Biochemist: A tyrosine sits on a helix at the site we are looking at, on a PadR N-terminal domain-containing transcription regulator from Bacillales.

The target sequence is: MEVNPQFKKGVLELCCLFLIQKKDCYGYELANQVSKYIEVAEGAIYPVLRRLVKEEYCSTYLVESNEGPSRKYYQLSVKGEIYLNELISEWNNFTDSVAKLLTEGGSRK

The starting minibinder is: GEEERIERAKRIISRFEGYADVFFDSAYQELEETEDEEKKEQLRELIELLGIVAAIMKIVAKNVEDPLAEAIAKALSKILDALIARFRRIAQ

Folding the sequences together gives this model.
Amino acid sequence: MEVNPQFKKGVLELCCLFLIQKKDCYGYELANQVSKYIEVAEGAIYPVLRRLVKEEYCSTYLVESNEGPSRKYYQLSVKGEIYLNELISEWNNFTDSVAKLLTEGGSRK
Amino acid sequence: GEEERIERAKRIISRFEGYADVFFDSAYQELEETEDEEKKEQLRELIELLGIVAAIMKIVAKNVEDPLAEAIAKALSKILDALIARFRRIAQ
């Protein structure tokens, strides 16, 4: 069992979709939320968000702001909800496999 | 007074966040769509510079009551304006 390099990108997708599931967010707000838990470059989530919209896991809408330009909010689609559940399942399977390795793989028997 | 300065700083920070969001989104879109490697390198540089400016503004936002917060926020906003202007020249 090994860690897939693409798994890192999948982790950011999981984080973004999970947060968007809780409430609709705009990109800068989402970046700030992720940075509380994961050290990433300030703009690193924007390519992830673009892909999520392109794949129709999220849709967007504009909200007027009194301070500056309209904000682009991301909303979880039905397809996105299904995908998020699959990502959570894959994460659970991965972490269970690692846990098994760490407890059993180190055994001499 | 102090309360008015703090409110002015908060408004500057809020406007900055909105324009930075649009800039990040637009710059990454252009980076994805262009085939010109020189243009890609210029866009990556702008994104990195925006990231630095945004990180500094985040510190200012956590310290908005500081007497220098408004002045620093104004300076960072002028830098953002310059980065946006450079982005527009690169994009077309």

How do they meet?

Structural biologist: Every structure and effect here is computed, and none comes from a binding measurement. That tyrosine, target Tyr28, touches the binder's first two helices. The first also runs past target Tyr46, Arg50 and the loop from Glu67 to Ser70.

Biochemist: The binder has its own Tyr28. What happens with Tyr28 to Trp and Gln29 to Glu, in its first helix?

Structural biologist: A large predicted gain, and this mutant becomes the parent sequence. Tryptophan keeps the tyrosine's contacts with target Tyr46 and Pro47 and adds a hydrogen bond to the Gly43 backbone. Glutamate lies against target Arg50 as glutamine does, but offers a complementary charge. Either mutation could be responsible.

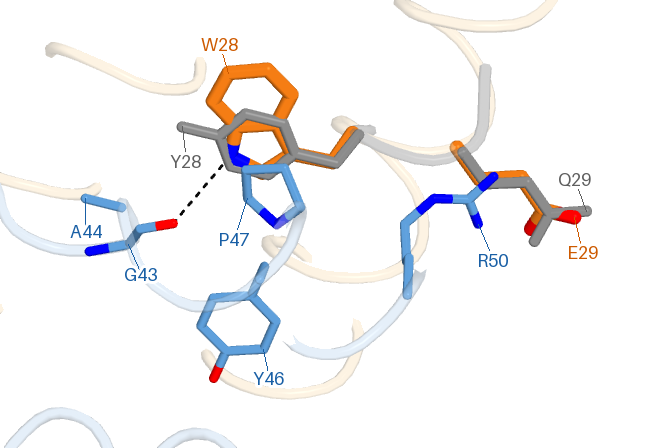
Tyr28 to Trp and Gln29 to Glu near target Gly43, Tyr46, Pro47 and Arg50, with old side chains gray, new ones orange and target residues blue. Each close-up shows one of several predicted models, with close polar atoms joined by dashes; a bond that most other predictions lack is treated as absent in the text.

Biochemist: And Gly18 to Ser, in the same helix?

Structural biologist: It is predicted to destabilize the complex greatly. Glycine just grazes target Pro69 and Arg71, and the mutant cannot be placed reliably. There may be no room for a side chain.

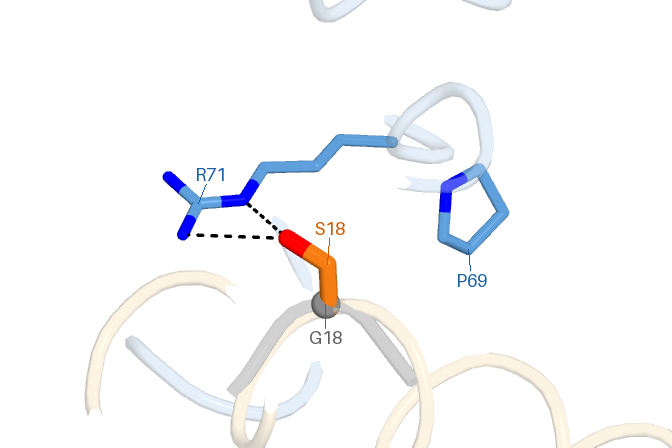
Gly18 to Ser, with target Pro69 and Arg71.

Biochemist: What about its neighbour, Glu17 to Arg?

Structural biologist: A far poorer predicted binder. Glutamate rests against target Tyr28. The mutant's position is uncertain, so blaming the reversed charge or extra length is only an inference.

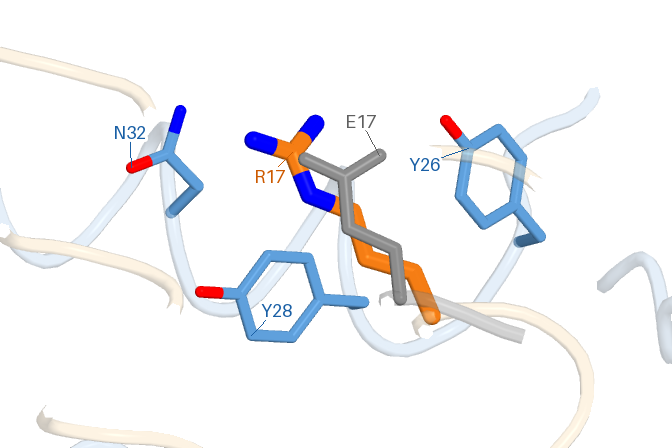
Glu17 to Arg, with target Tyr26, Tyr28 and Asn32.

Biochemist: Arg15 to Met with Phe24 to Ile, both in the first helix?

Structural biologist: The modelled interaction gets weaker. Methionine preserves contact with target Glu67, but isoleucine reaches only Tyr46, whereas phenylalanine also covers Glu42 and Gly43. Losing the broad ring may outweigh the polar contacts gained elsewhere, though the mutations aren't separated.

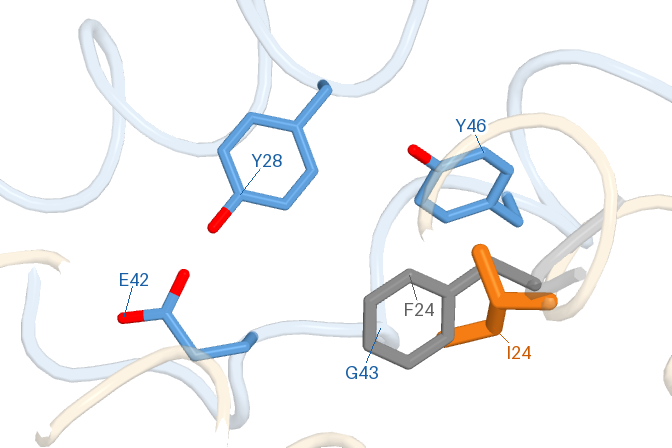
Phe24 to Ile, with target Glu42, Gly43 and Tyr46.

Biochemist: How does Asp21 to Phe with Val22 to Ser fare?

Structural biologist: It brings a large predicted loss, with no dependable arrangement. From the middle of the first helix, aspartate hydrogen-bonds to target Tyr46 and the backbone of Gly27 and Tyr28, while valine touches Pro69. Phenylalanine cannot make those bonds, and serine offers less nonpolar surface.

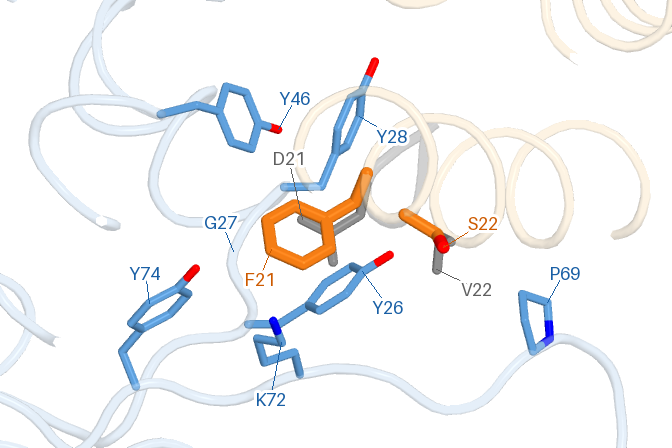
Asp21 to Phe and Val22 to Ser, with target Gly27, Tyr28, Tyr46 and Pro69.

Biochemist: Arg11 to Ala with Gly18 to Tyr?

Structural biologist: The pair is predicted to weaken binding sharply, and the docking is unresolved. Alanine probably cannot reach target Glu67 as the first-helix arginine does. Tyrosine plausibly crowds the target loop, consistent with the serine result.

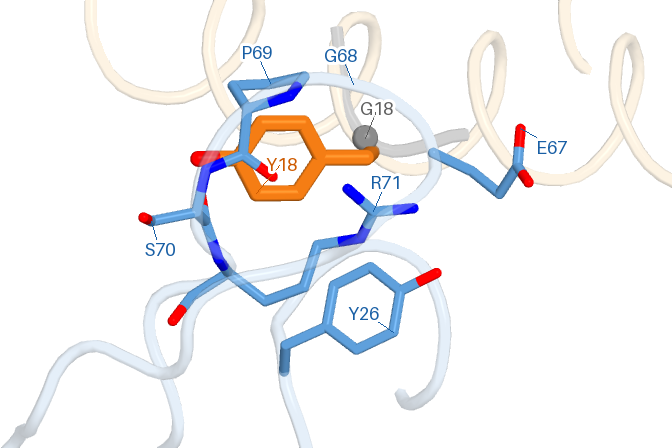
Gly18 to Tyr laid onto the earlier design's pose, with target Glu67, Pro69 and Arg71.

Biochemist: Tyr19 to Glu in the first helix, with Lys58 to Val in the second?

Structural biologist: The modelled interaction gets much weaker. Tyrosine covers target Gly68 and Pro69, while glutamate keeps only Pro69. Valine gives up lysine's salt bridge to target Glu42 and hydrogen bond to Ser35, merely brushing Tyr28 and Asn32. Both losses may count.

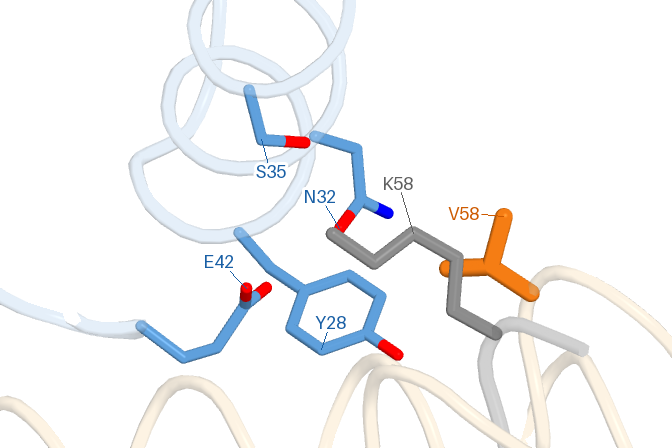
Lys58 to Val, with target Tyr28, Asn32, Ser35 and Glu42.

Biochemist: Back in the first helix, Ser14 to Thr with Phe24 to Asn?

Structural biologist: That is a poorer predicted binder. Threonine retains the backbone hydrogen bond with target Arg71 but loses serine's other bond to it. Asparagine, like isoleucine, touches target Tyr46 and misses Glu42 and Gly43, again suggesting that the ring is useful.

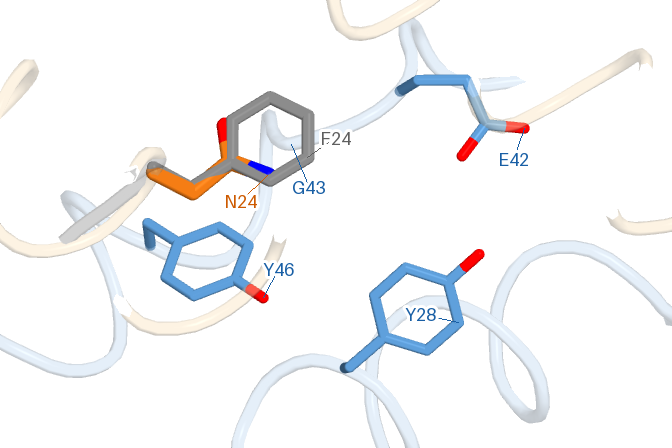
Phe24 to Asn, with target Glu42, Gly43 and Tyr46.

Biochemist: What does Asp21 to Asn do alone?

Structural biologist: It is predicted to destabilize the complex severely, leaving no trustworthy placement. Asparagine is about the same size, but neutral, and swaps an acceptor oxygen for a donor. The target backbone at Gly27 and Tyr28 therefore seems to need a carboxylate.

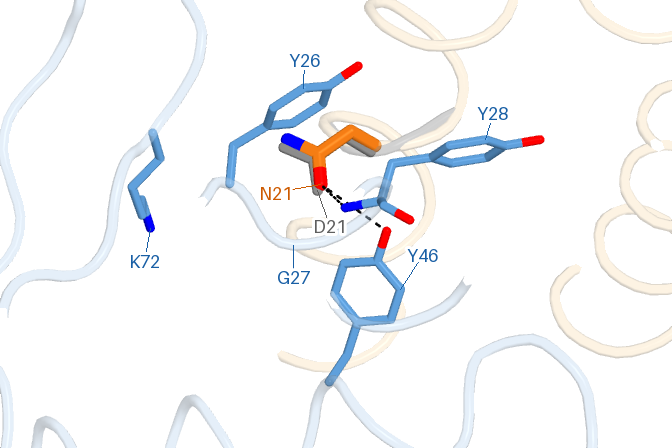
Asp21 to Asn, with target Gly27, Tyr28 and Tyr46.

Biochemist: Glu32 to Arg, late in the first helix, with Lys58 to Gln?

Structural biologist: The predicted loss is large. Glutamate's salt bridge to target Arg50 gives way to two positive charges close together. Glutamine hydrogen-bonds to target Asn32 and Glu42 but lacks lysine's charge. New bridges from binder Asp25 and Glu29 to Arg50 apparently don't compensate.

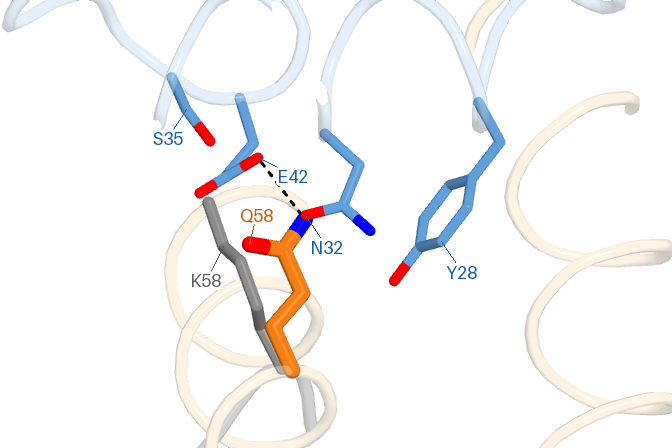
Lys58 to Gln, with target Asn32, Ser35 and Glu42.

Biochemist: Trp28 to His, together with Ala54 to Gln in the second helix?

Structural biologist: A much poorer predicted binder, whose position stays unclear. Histidine offers less surface than tryptophan for target Tyr46 and Pro47, and glutamine puts a longer, polar group where alanine meets target Tyr28. Either might hurt.

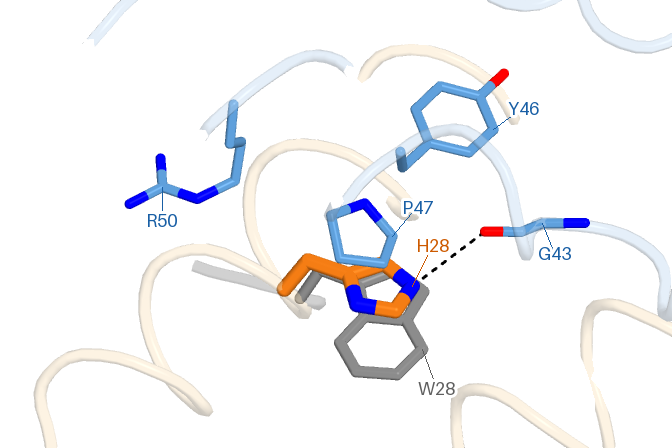
Trp28 to His, with target Gly43, Tyr46 and Pro47.

Biochemist: And Ala54 to Val?

Structural biologist: This is predicted to strengthen binding, and valine joins the parent sequence. It still sits against target Tyr28, and binder Lys58 now also nestles against Glu42. A little more nonpolar bulk probably fits the ring more snugly.

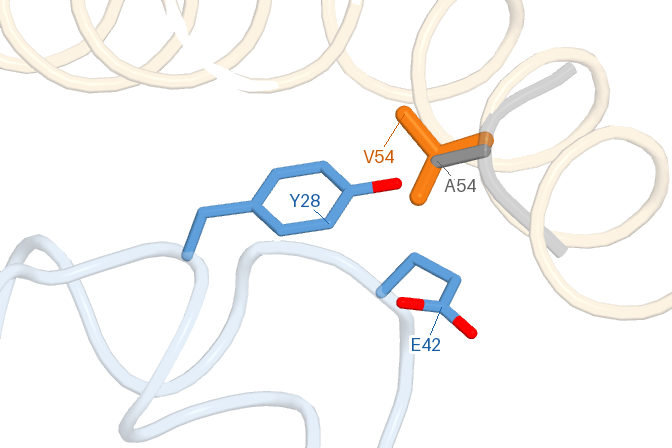
Ala54 to Val, with target Tyr28 and Glu42.

Biochemist: Gly51 to Asn, a turn earlier?

Structural biologist: Predicted binding is essentially unchanged, so glycine stays. It scarcely reaches target Glu42, whereas asparagine hydrogen-bonds to the Gly43 backbone. That bond may only repay the cost of shedding water.

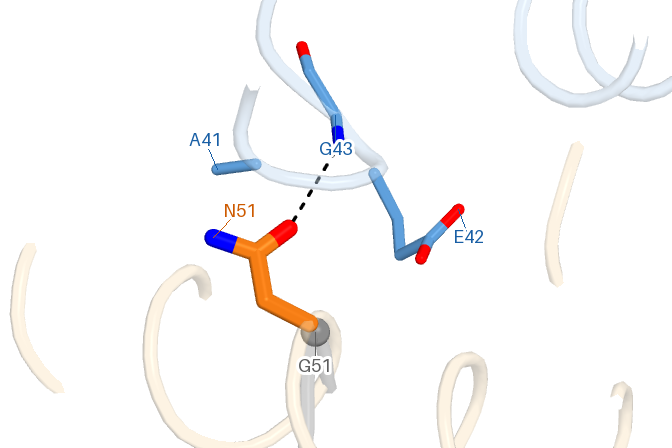
Gly51 to Asn, with target Ala41, Glu42 and Gly43.

Biochemist: What of Val22 to Leu with Val54 to Lys?

Structural biologist: The modelled interaction gets far weaker. Leucine keeps target Pro69, and lysine keeps Tyr28 while adding hydrogen bonds and a salt bridge to Glu42. However, binder Asp21 loses its contact with target Tyr26 and its bond to Gly27. Perhaps the longer side chains nudge that anchor out of place.

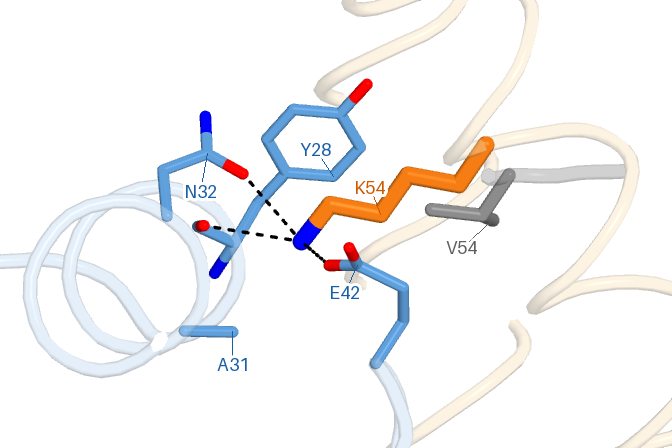
Val54 to Lys, with target Tyr28, Asn32 and Glu42.

Biochemist: Arg15 to Lys with Phe16 to Val, in the first helix?

Structural biologist: Together they are predicted to weaken binding greatly. Lysine still meets target Glu67, and valine loses only a glancing touch on Tyr28, which hardly explains it. The effect may be indirect, since binder Ala20 leaves target Tyr28 and binder Asp21 again loses Tyr26 and Gly27.

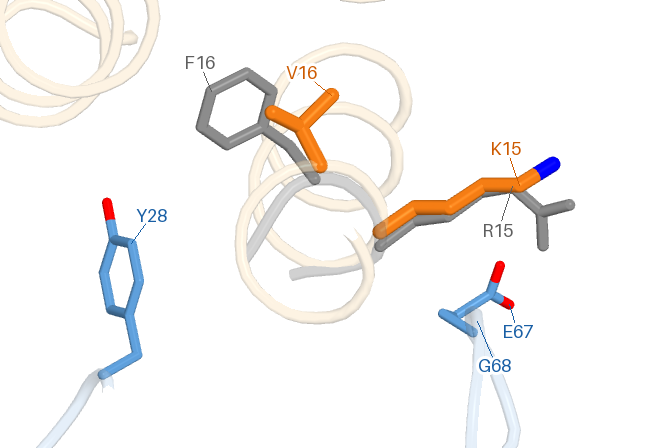
Arg15 to Lys and Phe16 to Val, with target Tyr28, Glu67 and Gly68.

Biochemist: Tyr19 to Met with Trp28 to Ile?

Structural biologist: That gives a large predicted loss. Methionine holds target Pro69 but not Gly68. Isoleucine holds Pro47 but loses Tyr46 and the bond to Gly43. Neither seems to replace an aromatic face, though their shares are unknown.

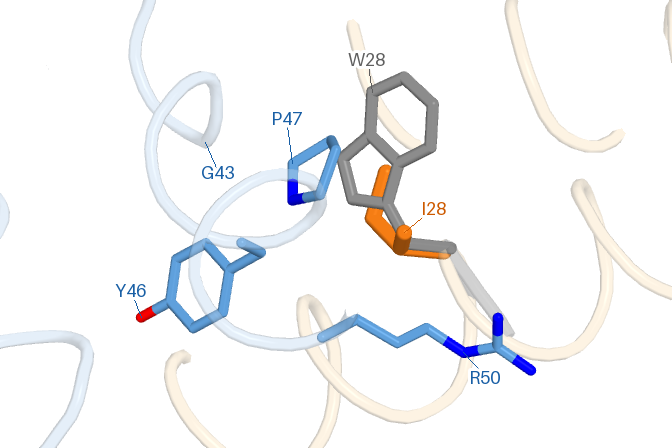
Trp28 to Ile, with target Gly43, Tyr46 and Pro47.

Biochemist: And Tyr19 to Phe?

Structural biologist: It is predicted to destabilize the complex. Both rings lie against target Gly68 and Pro69, so the hydroxyl appears to matter for a reason the contacts don't reveal.

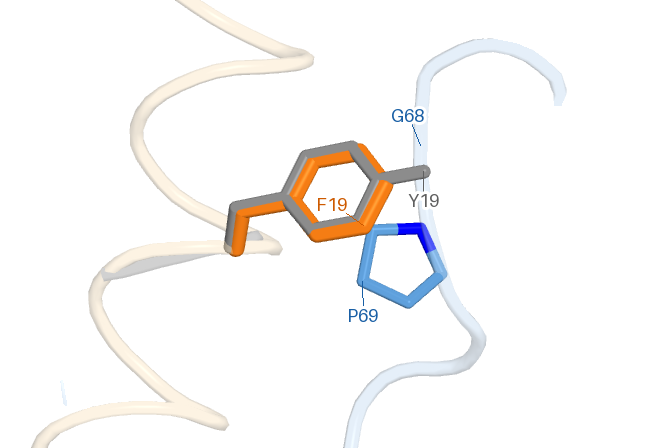
Tyr19 to Phe, with target Gly68 and Pro69.

Biochemist: Asp81 to Glu, in the third helix?

Structural biologist: The modelled interaction stays about level, and the parent sequence stands. Neither side chain makes lasting contact with the target.

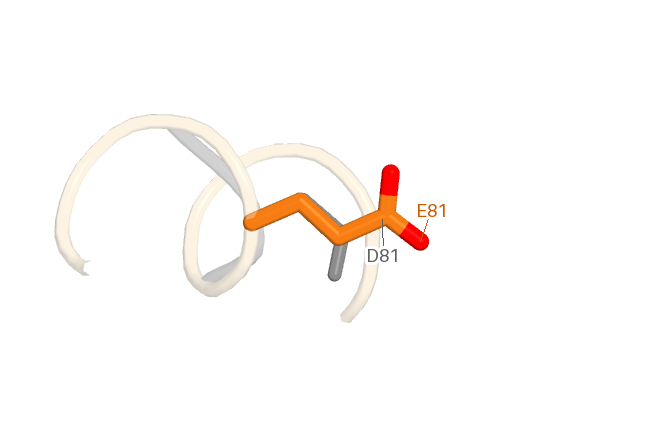
Asp81 to Glu, with no target residue close enough to draw.

Biochemist: Which design comes out best overall?

Structural biologist: The one carrying Tyr28 to Trp, Gln29 to Glu and Ala54 to Val. It is a far better predicted binder than the start, with a confidently modelled interface.

Its sequence is: GEEERIERAKRIISRFEGYADVFFDSAWEELEETEDEEKKEQLRELIELLGIVVAIMKIVAKNVEDPLAEAIAKALSKILDALIARFRRIAQ

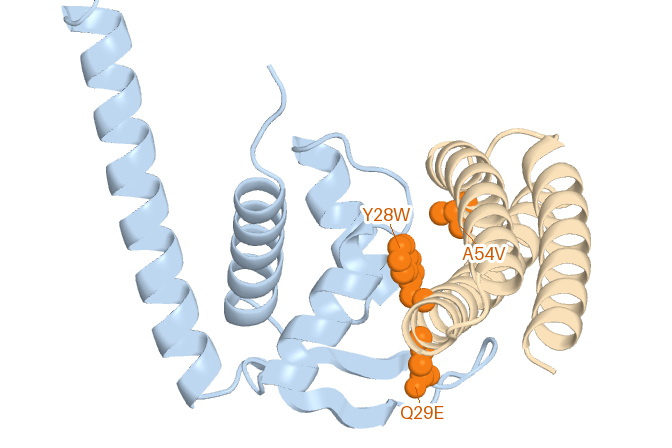
The whole final complex, with the target pale blue, the binder pale orange and side chains that differ from the start as orange spheres.

Biochemist: So what does this target want from a binder?

Structural biologist: The predictions favor a first helix with Asp21 offering its carboxylate to the target backbone at Gly27 and Tyr28, Gly18 leaving room for the loop, Glu17 beside target Tyr28, and Tyr19 over Gly68 and Pro69. On the second helix, they favor a compact, nonpolar Val54 against target Tyr28. Single mutations support each of these.

Less certainly, because the evidence comes from pairs, they favor aromatic Phe24 and Trp28 over target Gly43 and Tyr46, and complementary charges, with binder Glu29 and Glu32 near target Arg50 and binder Lys58 near target Glu42. They argue against any side chain at binder position 18, a neutral residue at 21, arginine at 17 or 32, and long polar residues at 54. Extra polar contacts bring no assured predicted gain, especially when those around Asp21 loosen.